The target is the DUF7681 family protein from Enterobacter soli.

Target sequence: MDRLKPNKKYNDEKHNLTARQKNSIARLREISRQFLGQLDKLGSDDADQFWLEIARTDIQTACNAACRAVENSDKTDE

Starting nanobody, numbered sequentially along the chain: QVQLVESGGGLVRTGGSLRLSCAASGSSSSIIFFKWYRQAPGLQREWIATIHIGKPNVYASSVEGRFTGSRENEETVYLYLNNLEPEDTAVYYCEVADKKSRALYWGQGTQVTVSS

Predicted starting complex, target first:
Amino acid sequence: MDRLKPNKKYNDEKHNLTARQKNSIARLREISRQFLGQLDKLGSDDADQFWLEIARTDIQTACNAACRAVENSDKTDE
Amino acid sequence: QVQLVESGGGLVRTGGSLRLSCAASGSSSSIIFFKWYRQAPGLQREWIATIHIGKPNVYASSVEGRFTGSRENEETVYLYLNNLEPEDTAVYYCEVADKKSRALYWGQGTQVTVSS
Repeated sequence: MDRLKPNKKYNDEKHNLTARQKNSIARLREISRQFLGQLDKLGSDDADQFWLEIARTDIQTACNAACRAVENSDKTDE
Repeated sequence: QVQLVESGGGLVRTGGSLRLSCAASGSSSSIIFFKWYRQAPGLQREWIATIHIGKPNVYASSVEGRFTGSRENEETVYLYLNNLEPEDTAVYYCEVADKKSRALYWGQGTQVTVSS
């Protein structure tokens, strides 16, 4: 990703995702939802809430990064 | 042990901008992340942004491209709200995870109201 381009407006080309990209993103988001669901079950079993919040945050961050990787593969280097 | 104060909310027109701040005192250099949430009346709290020390910021899809987080220092973060819409009306809360105390902290929130 080019750091010299200010992209604050969320560039319009994000809407040009291929079907393969969309499917990959959907699968990644579903895996993240399932992981978060398991963390929610642990929350009712007296698990350490601090570490659960860390885990919840980390999976959300990882999913977002992976989705960005999929999105950016078609914009710069096909 | 950690105290959080959110500020910067207010009344703004559609299309306007605000800068929210979250100041955490009593936890120098042990904060792992700041999170921003918002809650509109009658709805569940919605996560909107994470400002992680040493990692890229992460945003919910509902605000990505319009909201930008930045860290002023280890105890203070900002959330820049741009192109605000009436649907962004909510109380905005900051949460921190503090490694030293192994605890989560949150503030009382700051009201953002976007008028047409």

Every structure and binding outcome described here comes from computation, and nothing has been measured.

## Step 1: V58Y and D98Y

With V58Y in CDR2 and D98Y in CDR3, predicted binding goes down. Two large aromatic side chains replace a small hydrophobic one and an acidic one. Neither the starting nanobody nor this variant can be placed reliably on the target, so no contacts explain the drop. The starting design remains the parent sequence, the best so far and the one to which the next substitutions are made.

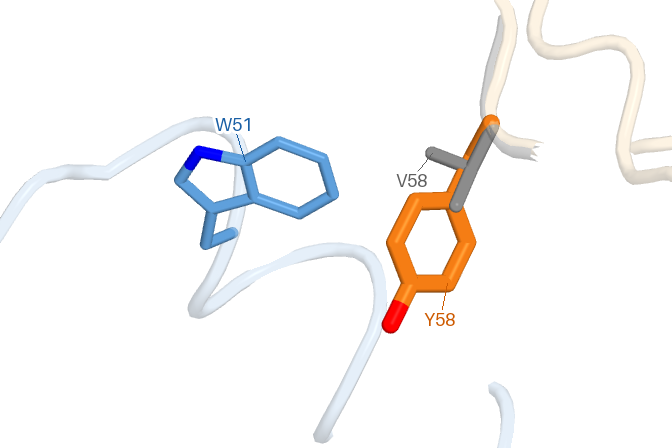
V58Y near target Trp51, with the two binders superimposed, the old side chain in gray, the new one in orange and the target in blue. In every panel, a dashed line is a polar contact in that particular model; the description keeps to bonds found in a majority of the models.

## Step 2: D98V and R102N

The binder with D98V and R102N should bind less avidly than the parent sequence. The pair removes a negative and a positive charge from CDR3. The binding position is still uncertain and the two effects cannot be separated. Neither substitution is kept.

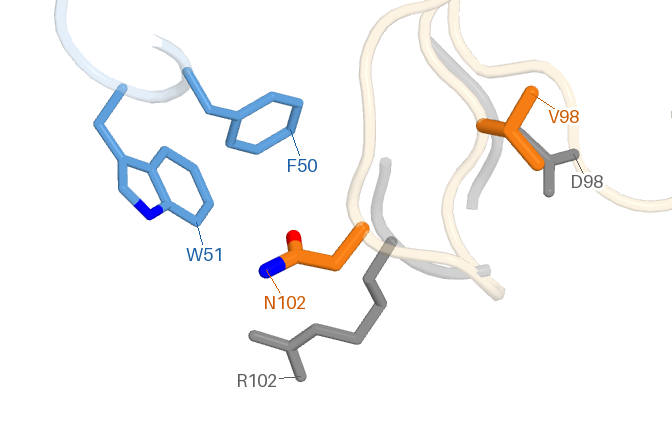
R102N and D98V in superimposed binders, with target Phe50 and Trp51.

## Step 3: A103P

After A103P, predicted binding to the target is reduced. Proline restricts the backbone and lacks an amide hydrogen, so it may disturb the shape of CDR3, though there are no dependable contacts to confirm this. Ala103 stays.

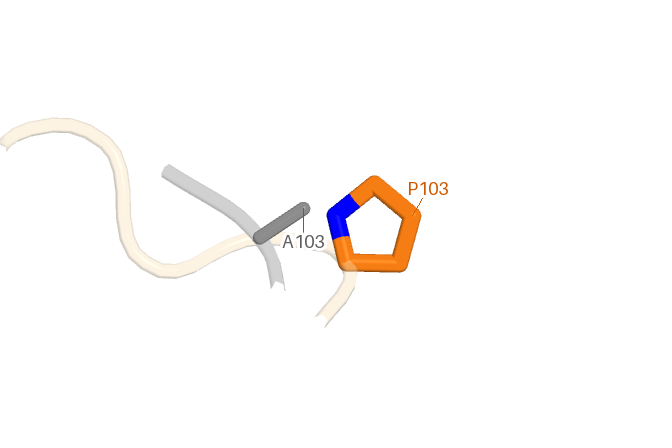
A103P in superimposed binders, with no target residue near enough to draw.

## Step 4: K35Q and H52K

If K35Q and H52K are introduced, the predicted verdict is essentially no change. One lysine leaves CDR1 and another appears in CDR2. With neither binder settled on the target, both substitutions could be harmless or their effects could cancel. The parent sequence is unchanged.

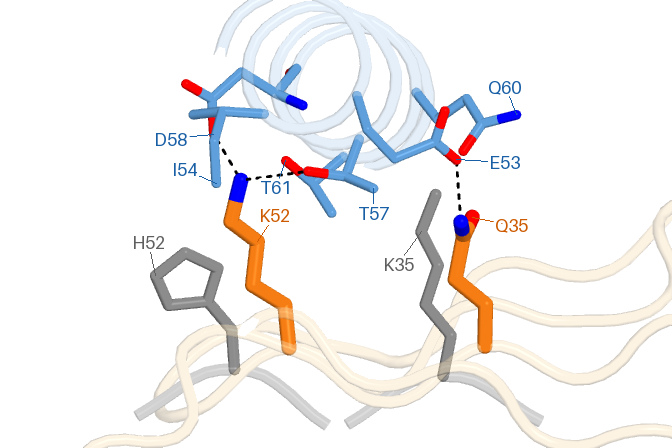
K35Q and H52K with nearby target residues, including Glu53, Thr57 and Gln60.

## Step 5: L104N

L104N renders the modelled binder less sticky toward the target. This single substitution swaps a hydrophobic CDR3 side chain for a polar amide of similar size. That suggests leucine's nonpolar surface is useful, although the uncertain placement cannot show what it touches. Leu104 is retained.

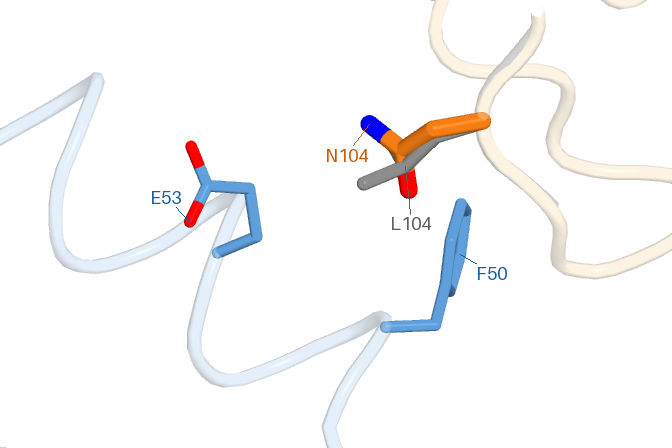
L104N in superimposed binders, beside target Phe50 and Glu53.

## Step 6: F33L, T50H and L104R

For F33L, T50H and L104R together, the model expects binding to fall. CDR1 loses an aromatic ring, CDR2 gains an imidazole and CDR3 gains a charge. Another loss with a polar residue at binder position 104 fits step 5, but any of the three could be responsible, and there is still no trustworthy interface to inspect. All three are discarded.

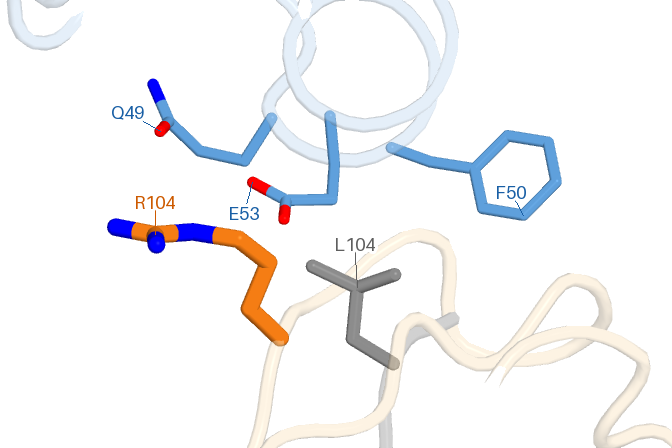
L104R with target Gln49, Phe50 and Glu53.

## Step 7: S28T and H52F

With S28T and H52F, predicted binding goes up, and the nanobody now takes a credible position on the target. In CDR2, Phe52 rests against target Thr57, while Thr28 in CDR1 makes no consistent contact. Phenylalanine is less polar than histidine and may better suit the threonine's methyl group. That makes H52F the likelier contributor, but the pair is only tested together. Both enter the parent sequence.

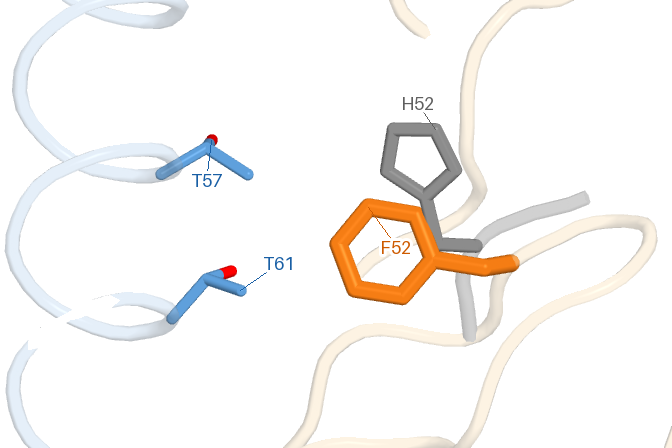
H52F in superimposed binders, with target Thr57 and Thr61.

## Step 8: V58I, R102L and A103Y

The binder with V58I, R102L and A103Y should bind far less avidly than the parent sequence. In the parent, binder Val58 lies against target Asn64, while Arg102 leans on target Phe50 and Ala103 only grazes it. The variant no longer has a reliable placement. Added bulk at 58 or 103 might crowd the interface, or the arginine might be missed, and this step cannot tell which. None is kept.

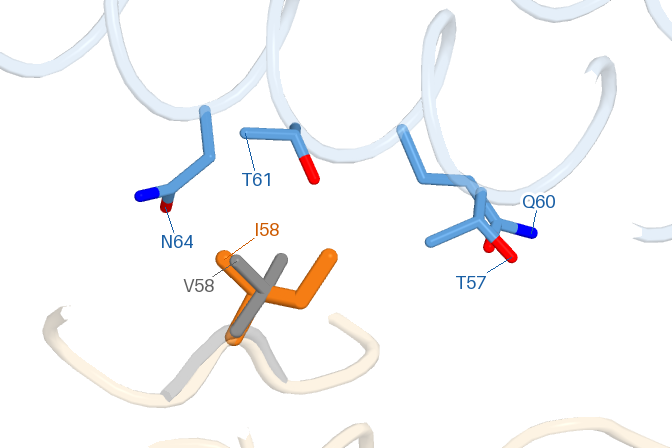
V58I in superimposed binders, with target Thr57, Gln60, Thr61 and Asn64.

## Step 9: R102Y and L104W

After R102Y and L104W, predicted binding is sharply reduced. Binder Leu104 fits against target Gln49, Phe50 and Glu53, and Arg102 also meets Phe50. With rings at both positions, the defined binding arrangement is lost. An exposed phenylalanine might seem to invite aromatic partners, but tryptophan may be too large for leucine's place, and tyrosine gives up the positive charge. The parent sequence stands.

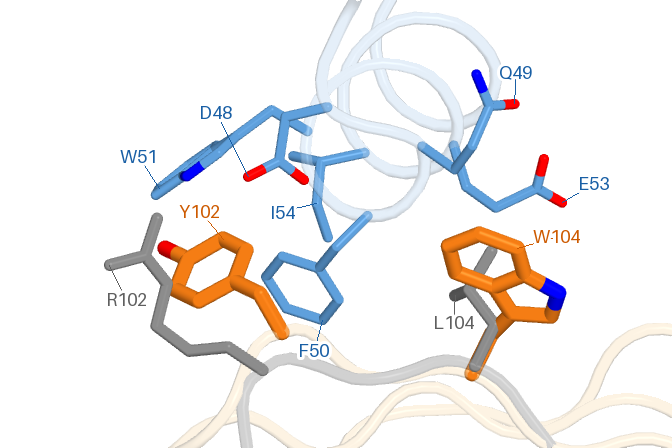
L104W and R102Y in superimposed binders, with target residues including Gln49, Phe50, Trp51 and Glu53.

## Step 10: D98Y and L104V

If D98Y and L104V are introduced, the predicted verdict is severe impairment. Binder Asp98 only brushes target Phe50, whereas Leu104 nestles against it and its neighbours, and the variant cannot be docked with confidence. Valine may be too short to fill leucine's space. However, D98Y also appears in the losing pair of step 1, so either could be at fault. Both are dropped.

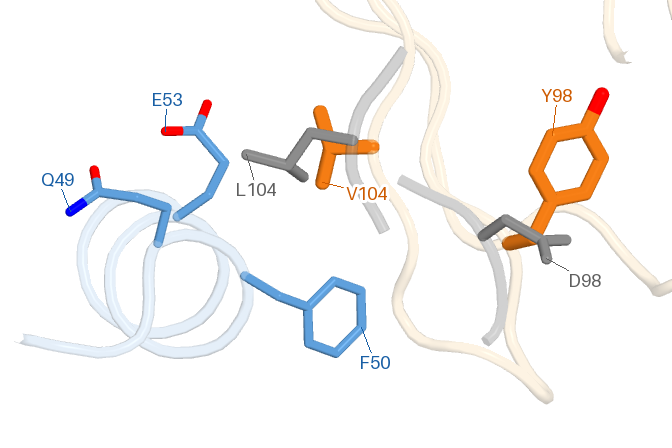
L104V and D98Y in superimposed binders, with target Gln49, Phe50 and Glu53.

## Step 11: K35R and K99W

K35R and K99W make the modelled binder less sticky. In the parent sequence, Lys35 lies along target Glu53 and Thr57, forming a salt bridge with the first and a hydrogen bond with the second. Lys99 makes only glancing contact with target Phe50. The variant's placement becomes uncertain. Arginine keeps the charge, but its broader tip may not fit the same partners, or the bulky tryptophan may be the problem. Both lysines remain.

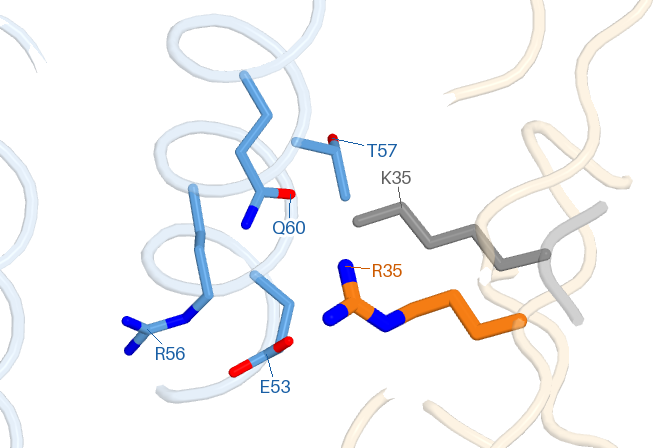
K35R with target Glu53, Arg56, Thr57 and Gln60.

## Step 12: R102K

For R102K, the model expects binding to hold. Lysine lies against target Phe50 as arginine does. Both offer a long aliphatic stem and a positive tip, which can suit an aromatic ring, so arginine's guanidinium group appears dispensable. With no clear gain, the parent sequence keeps Arg102.

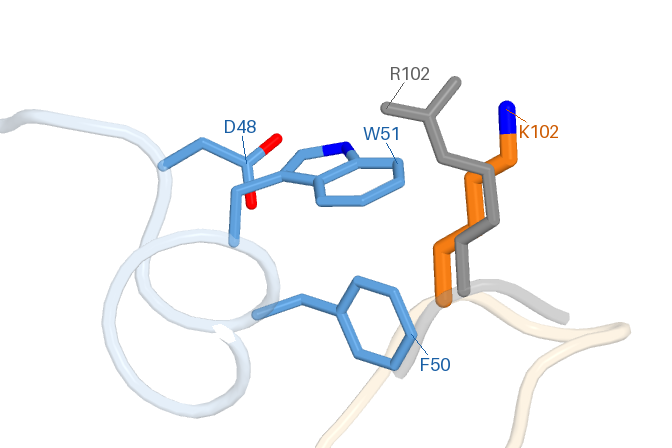
R102K with target Asp48, Phe50 and Trp51.

## Step 13: S101E

With S101E, predicted binding stays about where it is. Neither serine nor glutamate at this CDR3 position keeps up any contact with the target, which probably explains why a new negative charge matters so little. Ser101 is left in place.

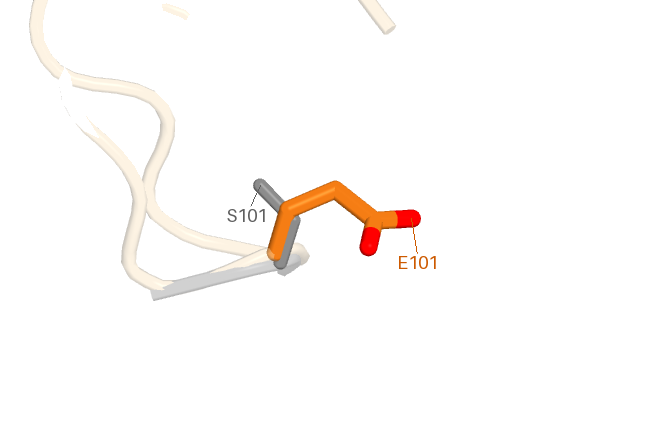
S101E, with no target residue within drawing range.

## Step 14: F52H and D98F

The binder with F52H and D98F should bind less avidly than the parent sequence. Histidine replaces the ring that rests on target Thr57, phenylalanine replaces the aspartate at the edge of target Phe50, and the placement is again unreliable. This agrees with a role for Phe52 without proving it, since every variant that replaces Asp98 has also fared worse. Neither is adopted.

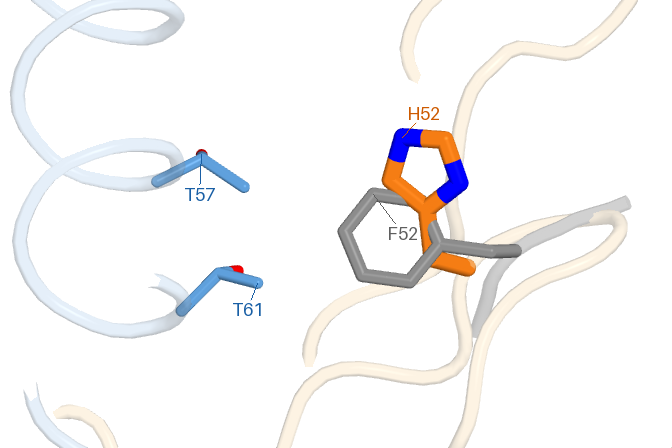
F52H beside target Thr57 and Thr61.

## Step 15: E95L

After E95L, predicted binding is improved. Binder Glu95, at the base of CDR3, presses against target Glu53 and brings two negative charges together. Leucine keeps the contact without the charge, so relief of repulsion is the likely reason for the gain. Elsewhere, binder Lys35 lies less closely along Glu53 but gains a hydrogen bond to target Gln60, and Val58 now reaches target Thr61. E95L joins the parent sequence.

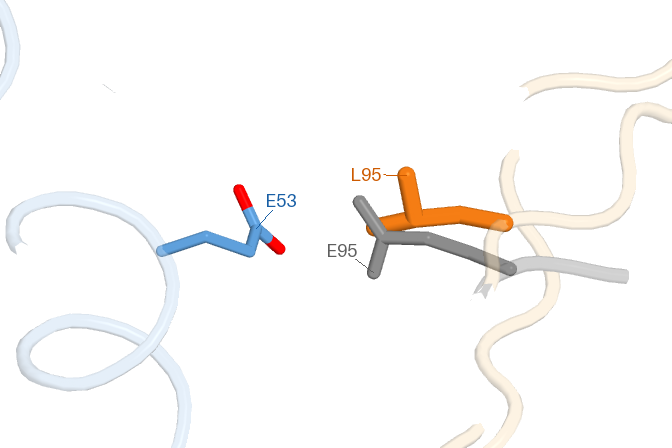
E95L next to target Glu53.

## Step 16: T50S, K99M and A103R

If T50S, K99M and A103R are introduced, the predicted verdict is improvement. Binder Lys99 has no lasting contact in the current parent, whereas Met99 settles against target Phe50, a plausible match between a flexible nonpolar side chain and an aromatic ring. Binder Ser50 skims target Thr57 and Gln60 as threonine did, and Arg103, like alanine, just brushes Phe50.

The nanobody also shifts on the target, and its Lys35 loses some close contact with Thr57 while still hydrogen bonding to it. Met99 offers the most visible explanation, but no variant isolates it. All three are carried forward.

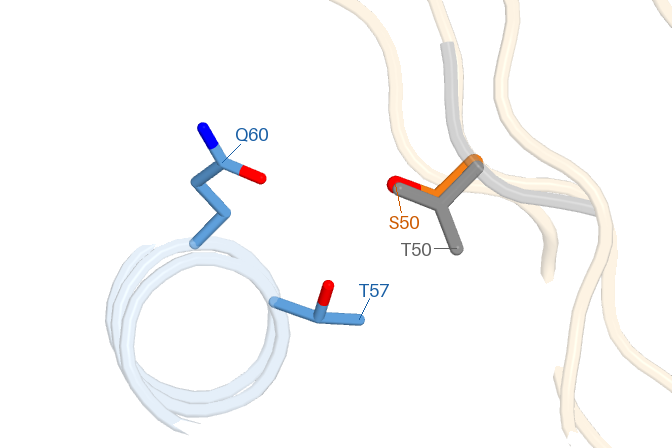
T50S with target Thr57 and Gln60.

## What the predictions favor

The best design carries S28T, T50S, H52F, E95L, K99M and A103R. It is predicted to bind far better than the starting nanobody, with moderate confidence in the modelled interface.

Final sequence: QVQLVESGGGLVRTGGSLRLSCAASGSTSSIIFFKWYRQAPGLQREWIASIFIGKPNVYASSVEGRFTGSRENEETVYLYLNNLEPEDTAVYYCLVADMKSRRLYWGQGTQVTVSS

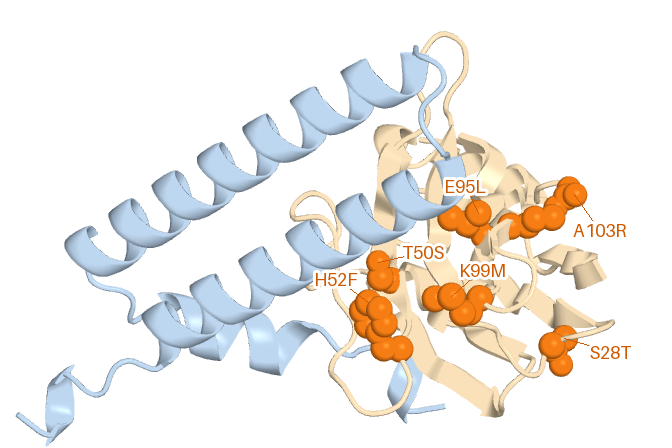
The final complex, with the target in pale blue, the binder in pale orange and the side chains that differ from the start as orange spheres.

The binder covers a helical surface running from target Gln49 to Asn64. At one end, the predictions favor flexible or aliphatic side chains around target Phe50, supplied by binder Ile32, Met99, Arg102 and Leu104. Arg102 also meets target Trp51, and lysine appears to serve about as well at that position. Leucine is the preferred choice at 104, since variants with smaller, larger or polar residues there all fare worse, although only asparagine is tested alone.

In the middle, target Glu53 is best met by a positive charge and hydrogen bond donors, with no acid alongside. Binder Lys35 provides the salt bridge and also hydrogen bonds to target Thr57 and Gln60. Framework Tyr37 adds a hydrogen bond to Glu53, and Leu95 gives it an uncharged neighbour.

Along the rest of the site, the modelled interface relies on aromatic and small hydrophobic side chains. Binder Phe33 covers target Glu53, Ile54 and Thr57, Phe52 rests on Thr57, framework Trp47 meets Gln60, and Val58 lies against Thr61 and Asn64.

The predictions argue against an acid at binder position 95, proline at 103 and asparagine at 104. More tentatively, because the evidence comes from combined substitutions, they discourage replacing Asp98, enlarging Val58 or adding aromatic rings to CDR3 around target Phe50.